The starting design is a 121-residue nanobody (VHH) that the modelling cannot place on its target, a bacterial DUF4920 domain-containing protein, with any confidence. All structures and binding outcomes here are predictions, untested by experiment.

Target sequence: MIKKSKWSNGLFNKVMVVLLILLTSTSCSSEGEKFGAPIDAKKGSAVTLNQIFINPAGYEGKNVIVESQAGQVCQTSGCWVMLTDGMNQLFVQFYSFTVRPPKGSTLRVQGVLKLQNKVPFLAGEGLEILR

Starting design: QVQLVESGGGSVQAGGSLRLSCAASGVTISDYSMGWFRQAPGKQREFVAAIFVGDGDTYYADSVKGRFTITRDNAKNTMYLQMDSLKPEDTAVYYCNANYFFPRAGPYDYWGQGTQVTVSS

Folding the sequences together gives this model.
Amino acid sequence: MIKKSKWSNGLFNKVMVVLLILLTSTSCSSEGEKFGAPIDAKKGSAVTLNQIFINPAGYEGKNVIVESQAGQVCQTSGCWVMLTDGMNQLFVQFYSFTVRPPKGSTLRVQGVLKLQNKVPFLAGEGLEILR
Amino acid sequence: QVQLVESGGGSVQAGGSLRLSCAASGVTISDYSMGWFRQAPGKQREFVAAIFVGDGDTYYADSVKGRFTITRDNAKNTMYLQMDSLKPEDTAVYYCNANYFFPRAGPYDYWGQGTQVTVSS
Repeated sequence: MIKKSKWSNGLFNKVMVVLLILLTSTSCSSEGEKFGAPIDAKKGSAVTLNQIFINPAGYEGKNVIVESQAGQVCQTSGCWVMLTDGMNQLFVQFYSFTVRPPKGSTLRVQGVLKLQNKVPFLAGEGLEILR
Repeated sequence: QVQLVESGGGSVQAGGSLRLSCAASGVTISDYSMGWFRQAPGKQREFVAAIFVGDGDTYYADSVKGRFTITRDNAKNTMYLQMDSLKPEDTAVYYCNANYFFPRAGPYDYWGQGTQVTVSS
């Protein structure tokens, strides 16, 4: 009775672990995922983080499209992400959707550039995970 | 400790009005971008309205523009959502949200517990 129980439990546990691993591995990719408003190049201009940080006031109130990497990401609610190019960090606050892109993923984000105490941040309207 | 507490939910007939409140403690709401989100059963949480830190610009979901108005009263540390011309499609749990970035301390976000709004035809 104990040997049959041990064999059955061991085999069942191995099958359950394999199934869980397969299920989790198929959900890892978020490449090509789109969130919020579709990115619209007629609405905003493509700019770099470096361009924004050289002259933040020149972009205040402008609709911009930024392609950069995900740095720190909100894990609790997905209401924000930090964009980084290694030298600059831009806080992106979402208000129409939530998203938790993988850290280091390449993002394309569109929104309105705003200042708080001369520090730029983006009111994110839409986001695409490129890779 | 930071708390956001929603109130003012309830049941109303289509065409009616409700006013939601979000009372904040442990934070000063004028330092935060504030917003309302809602979630109907079996649906994802969706944006309703926001009022941004700094310039105080407001944004509305297309489905509520012209019917809903977000405001804040800094003296009462309370944000409001005035909901007019309510429709059955507005039935959901409504959540308030506060979001904020300090360059040296990092980002913060807080959520309330939610308040139920039910609009019957």

Residues are numbered sequentially along each chain, not by an antibody scheme. Every change is made to the binder's current lead, initially the starting design.

Binder F52, in CDR2, has no dependable contacts to describe. How does F52->W compare with the starting design in predicted affinity?

Result: It falls short. The variant also lacks a reliable placement, so contacts cannot explain the drop.

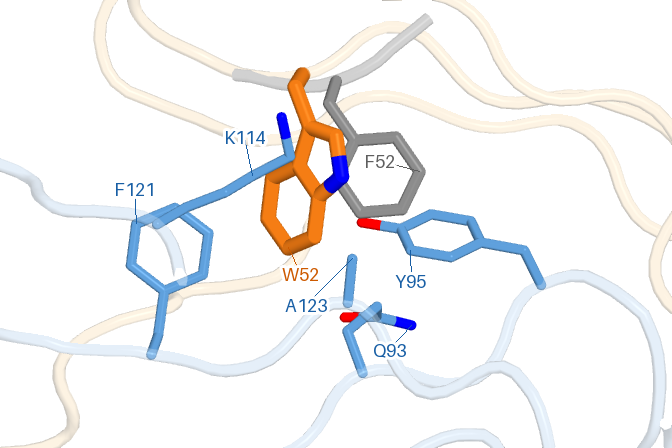
F52->W near target Q93, Y95, K114, F121 and A123, with the old side chain gray, the new one orange and target residues blue. Here and below, any dashes link polar atoms that lie close in one sampled model; the text follows the consensus of the predictions, so the two can differ.

Binder N99, in CDR3, likewise has no established partner. Is N99->I predicted to be affinity-enhancing, affinity-reducing or neutral?

Result: Affinity-enhancing, and it becomes the current lead. A credible pose emerges, with I99 against the target's W80, F91 and Q93. A branched hydrocarbon probably suits this largely aromatic patch better than a polar amide.

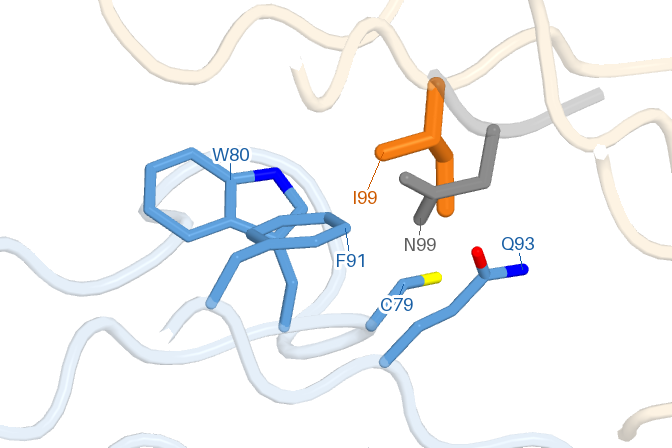
N99->I with target C79, W80, F91 and Q93.

Binder S33, in CDR1, hydrogen-bonds to the target's Q93. What is the impact of S33->Q on the modelled bound state?

Result: It is destabilised, and the pose becomes uncertain. Glutamine can form hydrogen bonds too, but may be too long for this spacing.

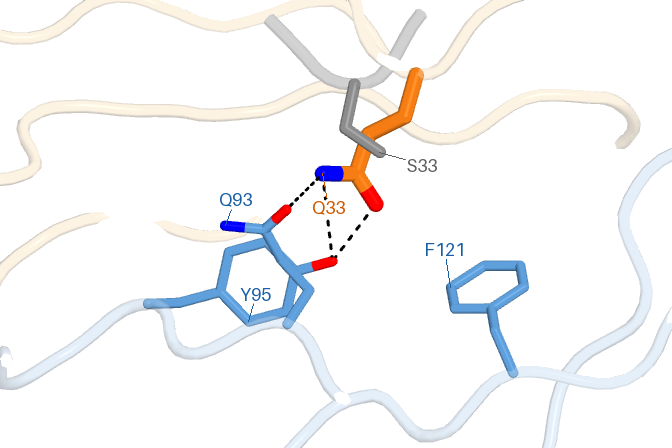
S33->Q with target Q93, Y95 and F121.

Binder N97, at the base of CDR3, only grazes the target's C79. Would N97->G be a stronger or a weaker candidate for binding?

Result: Weaker, the prediction suggests, with no trustworthy placement. So faint a contact hardly explains this; glycine may loosen the foot of the loop.

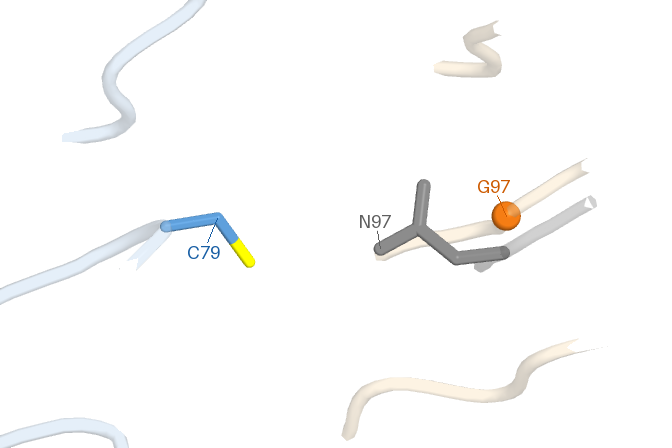
N97->G with target C79.

The current lead still has S33 hydrogen-bonded to the target's Q93. After S33->N, how well is it expected to bind?

Result: Probably better than before, and the change is kept. N33 preserves the bond and also meets target F121. Binder Y100 and F101 engage target Q116, and binder F37 reaches target S77, while binder F47, D55 and I99 lose touch with target S96, K114 and Q93, respectively. Asparagine seems to offer more reach than serine without glutamine's excess length.

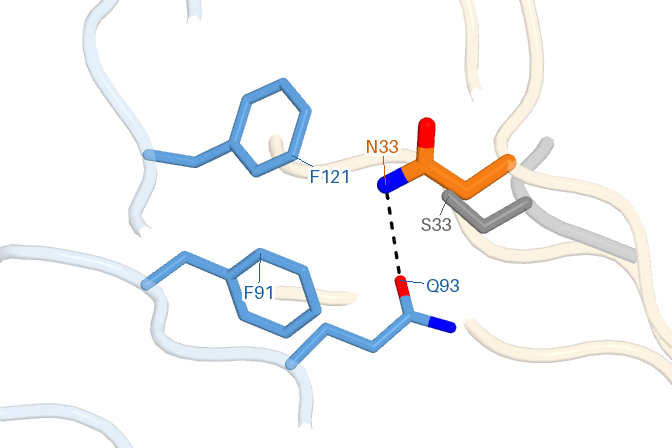
S33->N with target F91, Q93 and F121.

Binder N33 now bonds to the target's Q93 and rests against its F121. How does N33->D compare with the current lead in predicted affinity?

Result: It falls far short, and no convincing pose remains. Aspartate is nearly the same size, so chemistry is the likely cause: it cannot donate a side-chain hydrogen bond, and it brings a charge beside an aromatic ring.

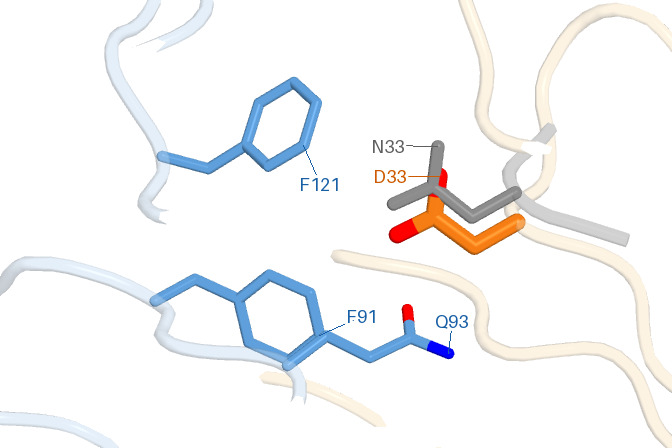
N33->D with target F91, Q93 and F121.

Binder P107, in CDR3, lies against the target's W80, M82 and F91. Is P107->G predicted to enhance affinity, reduce it or leave it alone?

Result: It enhances affinity and is carried forward, although G107 merely brushes target W80 and F91. Binder Y100 gains a hydrogen bond to target N117, and binder F47 and I99 recover target S96 and Q93. Binder F37 and W111 let go of target S77 and T76. Removing the rigid proline may let the loop settle more favorably.

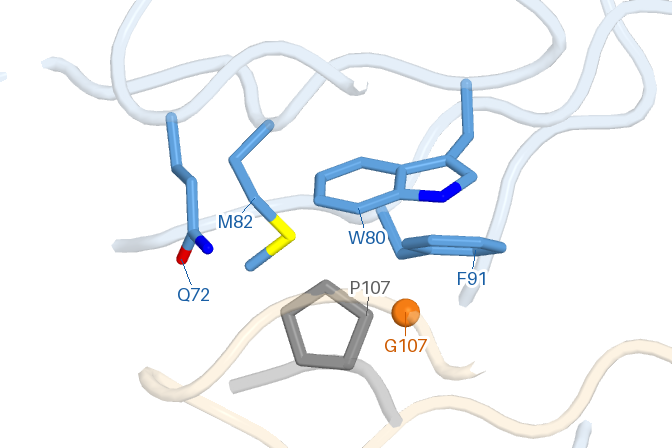
P107->G with target Q72, W80, M82 and F91.

Binder D109, in CDR3, hydrogen-bonds to the target's S77. How would you characterise the impact of D109->W on the modelled bound state?

Result: It is greatly destabilised. W109 does lie against target C74, C79 and W80, but the hydrogen bond is gone. The new packing apparently cannot offset that loss or the cost of fitting a bulky ring here.

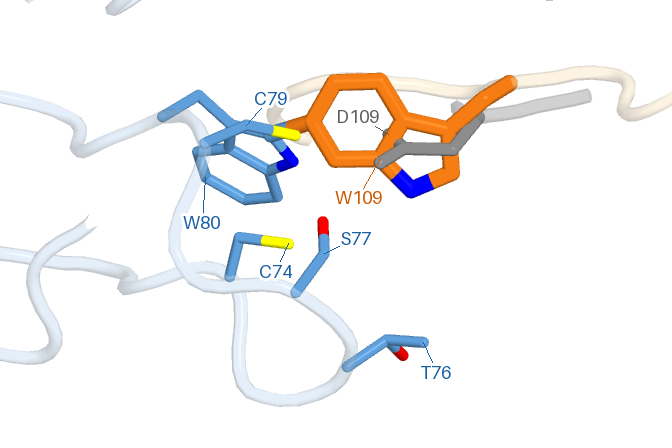
D109->W with target C74, T76, S77, C79 and W80.

Binder F52 now sits among the target's Q93, K114, F121 and A123. Would F52->I be a stronger or a weaker binding candidate?

Result: Weaker, by prediction. I52 touches only target Y95 and K114. Binder A50 picks up target Y95, but binder Y59 and I99 lose target K114 and Q93. Isoleucine probably lacks the broad, flat face needed to cover this patch.

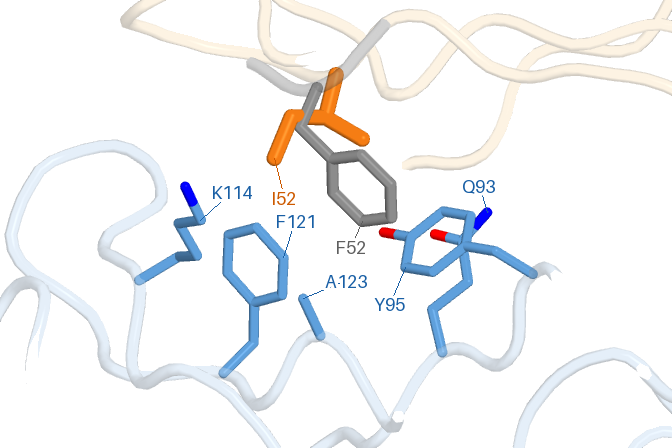
F52->I with target Q93, Y95, K114, F121 and A123.

Binder A105, in CDR3, makes only glancing contact with the target's Q72. After A105->P, how well is the binder expected to bind?

Result: Probably far less well. P105 has no lasting partner. Binder N33 leaves target F121, and binder Y100 loses target Q116 and N117, though binder F102 and W111 find target V119 and T76. Proline's restricted backbone may bend the loop away from its more important contacts.

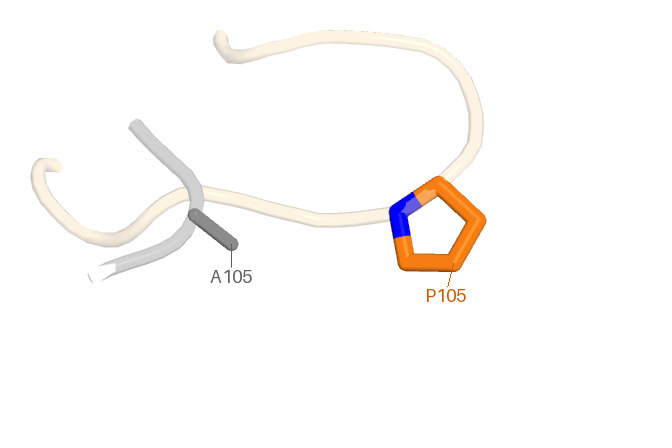
A105->P, with the old binder laid onto the new pose and no target residue near enough to draw.

Binder I99 rests against the target's F91 and Q93. How does I99->H compare with the current lead in predicted affinity?

Result: It falls well short, and the placement is no longer reliable. Histidine, like the original asparagine, is polar, which suggests that this position needs a nonpolar side chain.

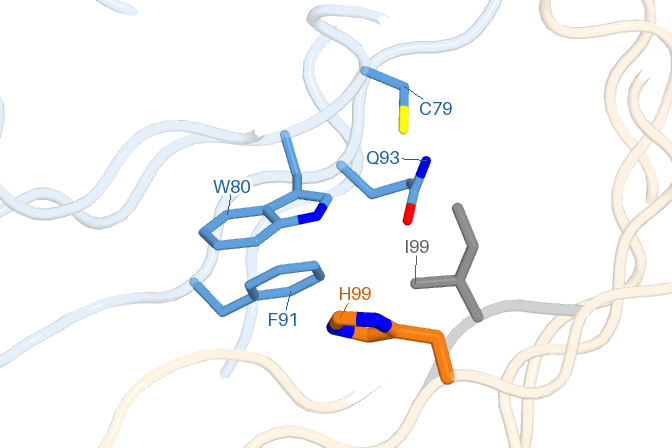
I99->H with target C79, W80, F91 and Q93.

Binder F52 still contacts the target's Q93, K114, F121 and A123. On the current lead, is F52->W predicted to be affinity-enhancing, affinity-reducing or neutral?

Result: Affinity-enhancing, and it is kept. W52 retains those partners and adds target Y95, which binder F37 and A50 also reach. Binder F37, F47 and Y59 give up target C79, S96 and K114, respectively. The same change hurt the starting design, so the larger ring seems to pay off only once other residues establish the pose.

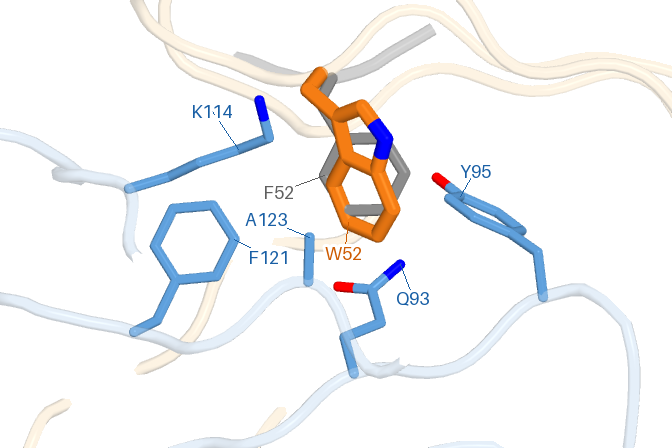
F52->W with target Q93, Y95, K114, F121 and A123.

Binder Y59, in CDR2, touches the target's Y95 and S96 and hydrogen-bonds to the latter. What does Y59->M do to the modelled bound state?

Result: It stabilises it, giving a new lead. M59 keeps only the contact with target Y95, so the contacts alone do not explain the gain. A flexible methionine may fit more easily around that ring, now that binder W52 is there too.

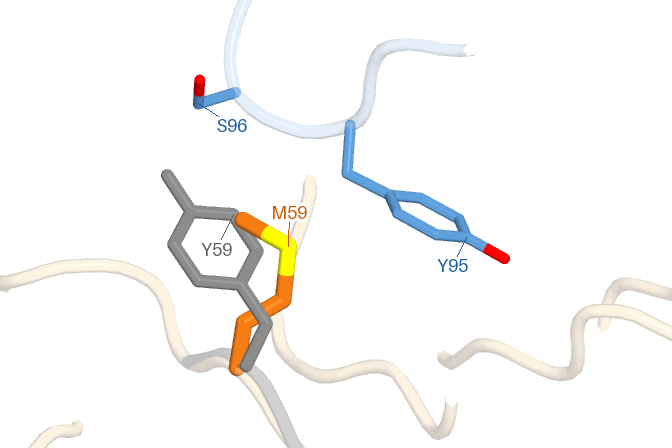
Y59->M with target Y95 and S96.

Binder F101, in CDR3, nestles against the target's F91, Q116, V119 and F121, and its backbone hydrogen-bonds to that Q116. Would F101->L be a stronger or a weaker binding candidate?

Result: Much weaker in the prediction, with no dependable pose. Leucine is also hydrophobic, so the size and flat shape of the ring are probably what matter.

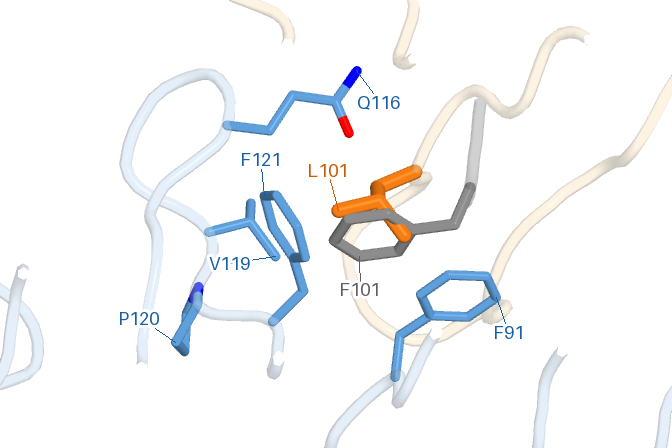
F101->L with target F91, Q116, V119, P120 and F121.

Binder A105 still just skims the target's Q72. After A105->Q, how well is the binder expected to bind?

Result: Probably about as well as before, and the current lead stays. Q105 makes a backbone hydrogen bond to target Q72, while binder Y100 loses its bond to target N117, perhaps an even trade. Given the proline outcome, backbone freedom seems to matter more here than side-chain size.

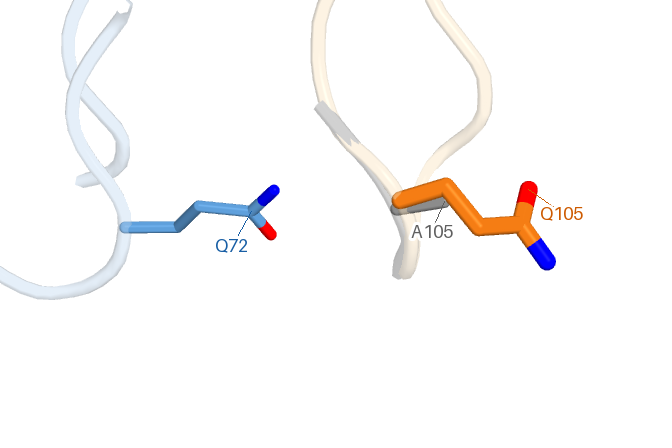
A105->Q with target Q72.

The best design overall carries S33->N/F52->W/Y59->M/N99->I/P107->G. It has a confidently modelled interface and is predicted to bind far better than the start.

Final design: QVQLVESGGGSVQAGGSLRLSCAASGVTISDYNMGWFRQAPGKQREFVAAIWVGDGDTMYADSVKGRFTITRDNAKNTMYLQMDSLKPEDTAVYYCNAIYFFPRAGGYDYWGQGTQVTVSS

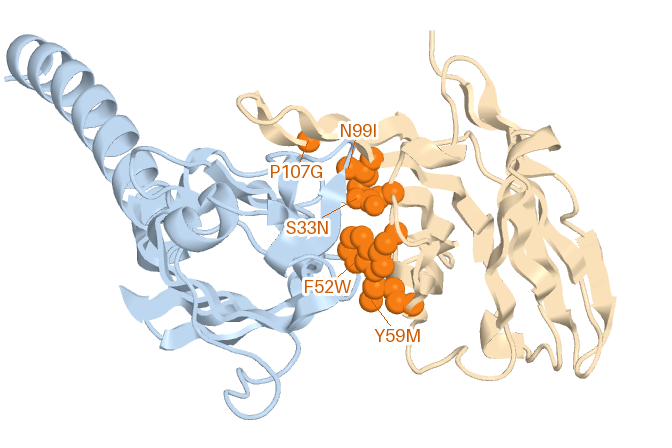
The whole final complex, with the target pale blue, the binder pale orange and the side chains that differ from the start as orange spheres.

The predictions favor a binder that covers the target's strand surface around F91, Q93, K114, Q116 and F121, along with the loop residue Y95. On the binder, that means a phenylalanine ring at 101, a large aromatic at 52 once the pose is established, nonpolar isoleucine at 99, and a short, neutral amide at 33 to bond with target Q93. Methionine at 59 joins binder F37, F47, A50 and W52 around target Y95, and glycine is preferred to proline at 107.

Polar contacts complete the modelled interface, though no variant changes these residues directly. Binder D55 and D57 form salt bridges with target K114, binder Y100 hydrogen-bonds to target N117, and the backbones of binder F101 and R104 bond to target Q116 and Q72.

The predictions argue against aspartate or glutamine at binder position 33, polar residues at 99, smaller aliphatic replacements at 52 or 101, glycine at 97, proline at 105 and tryptophan at 109.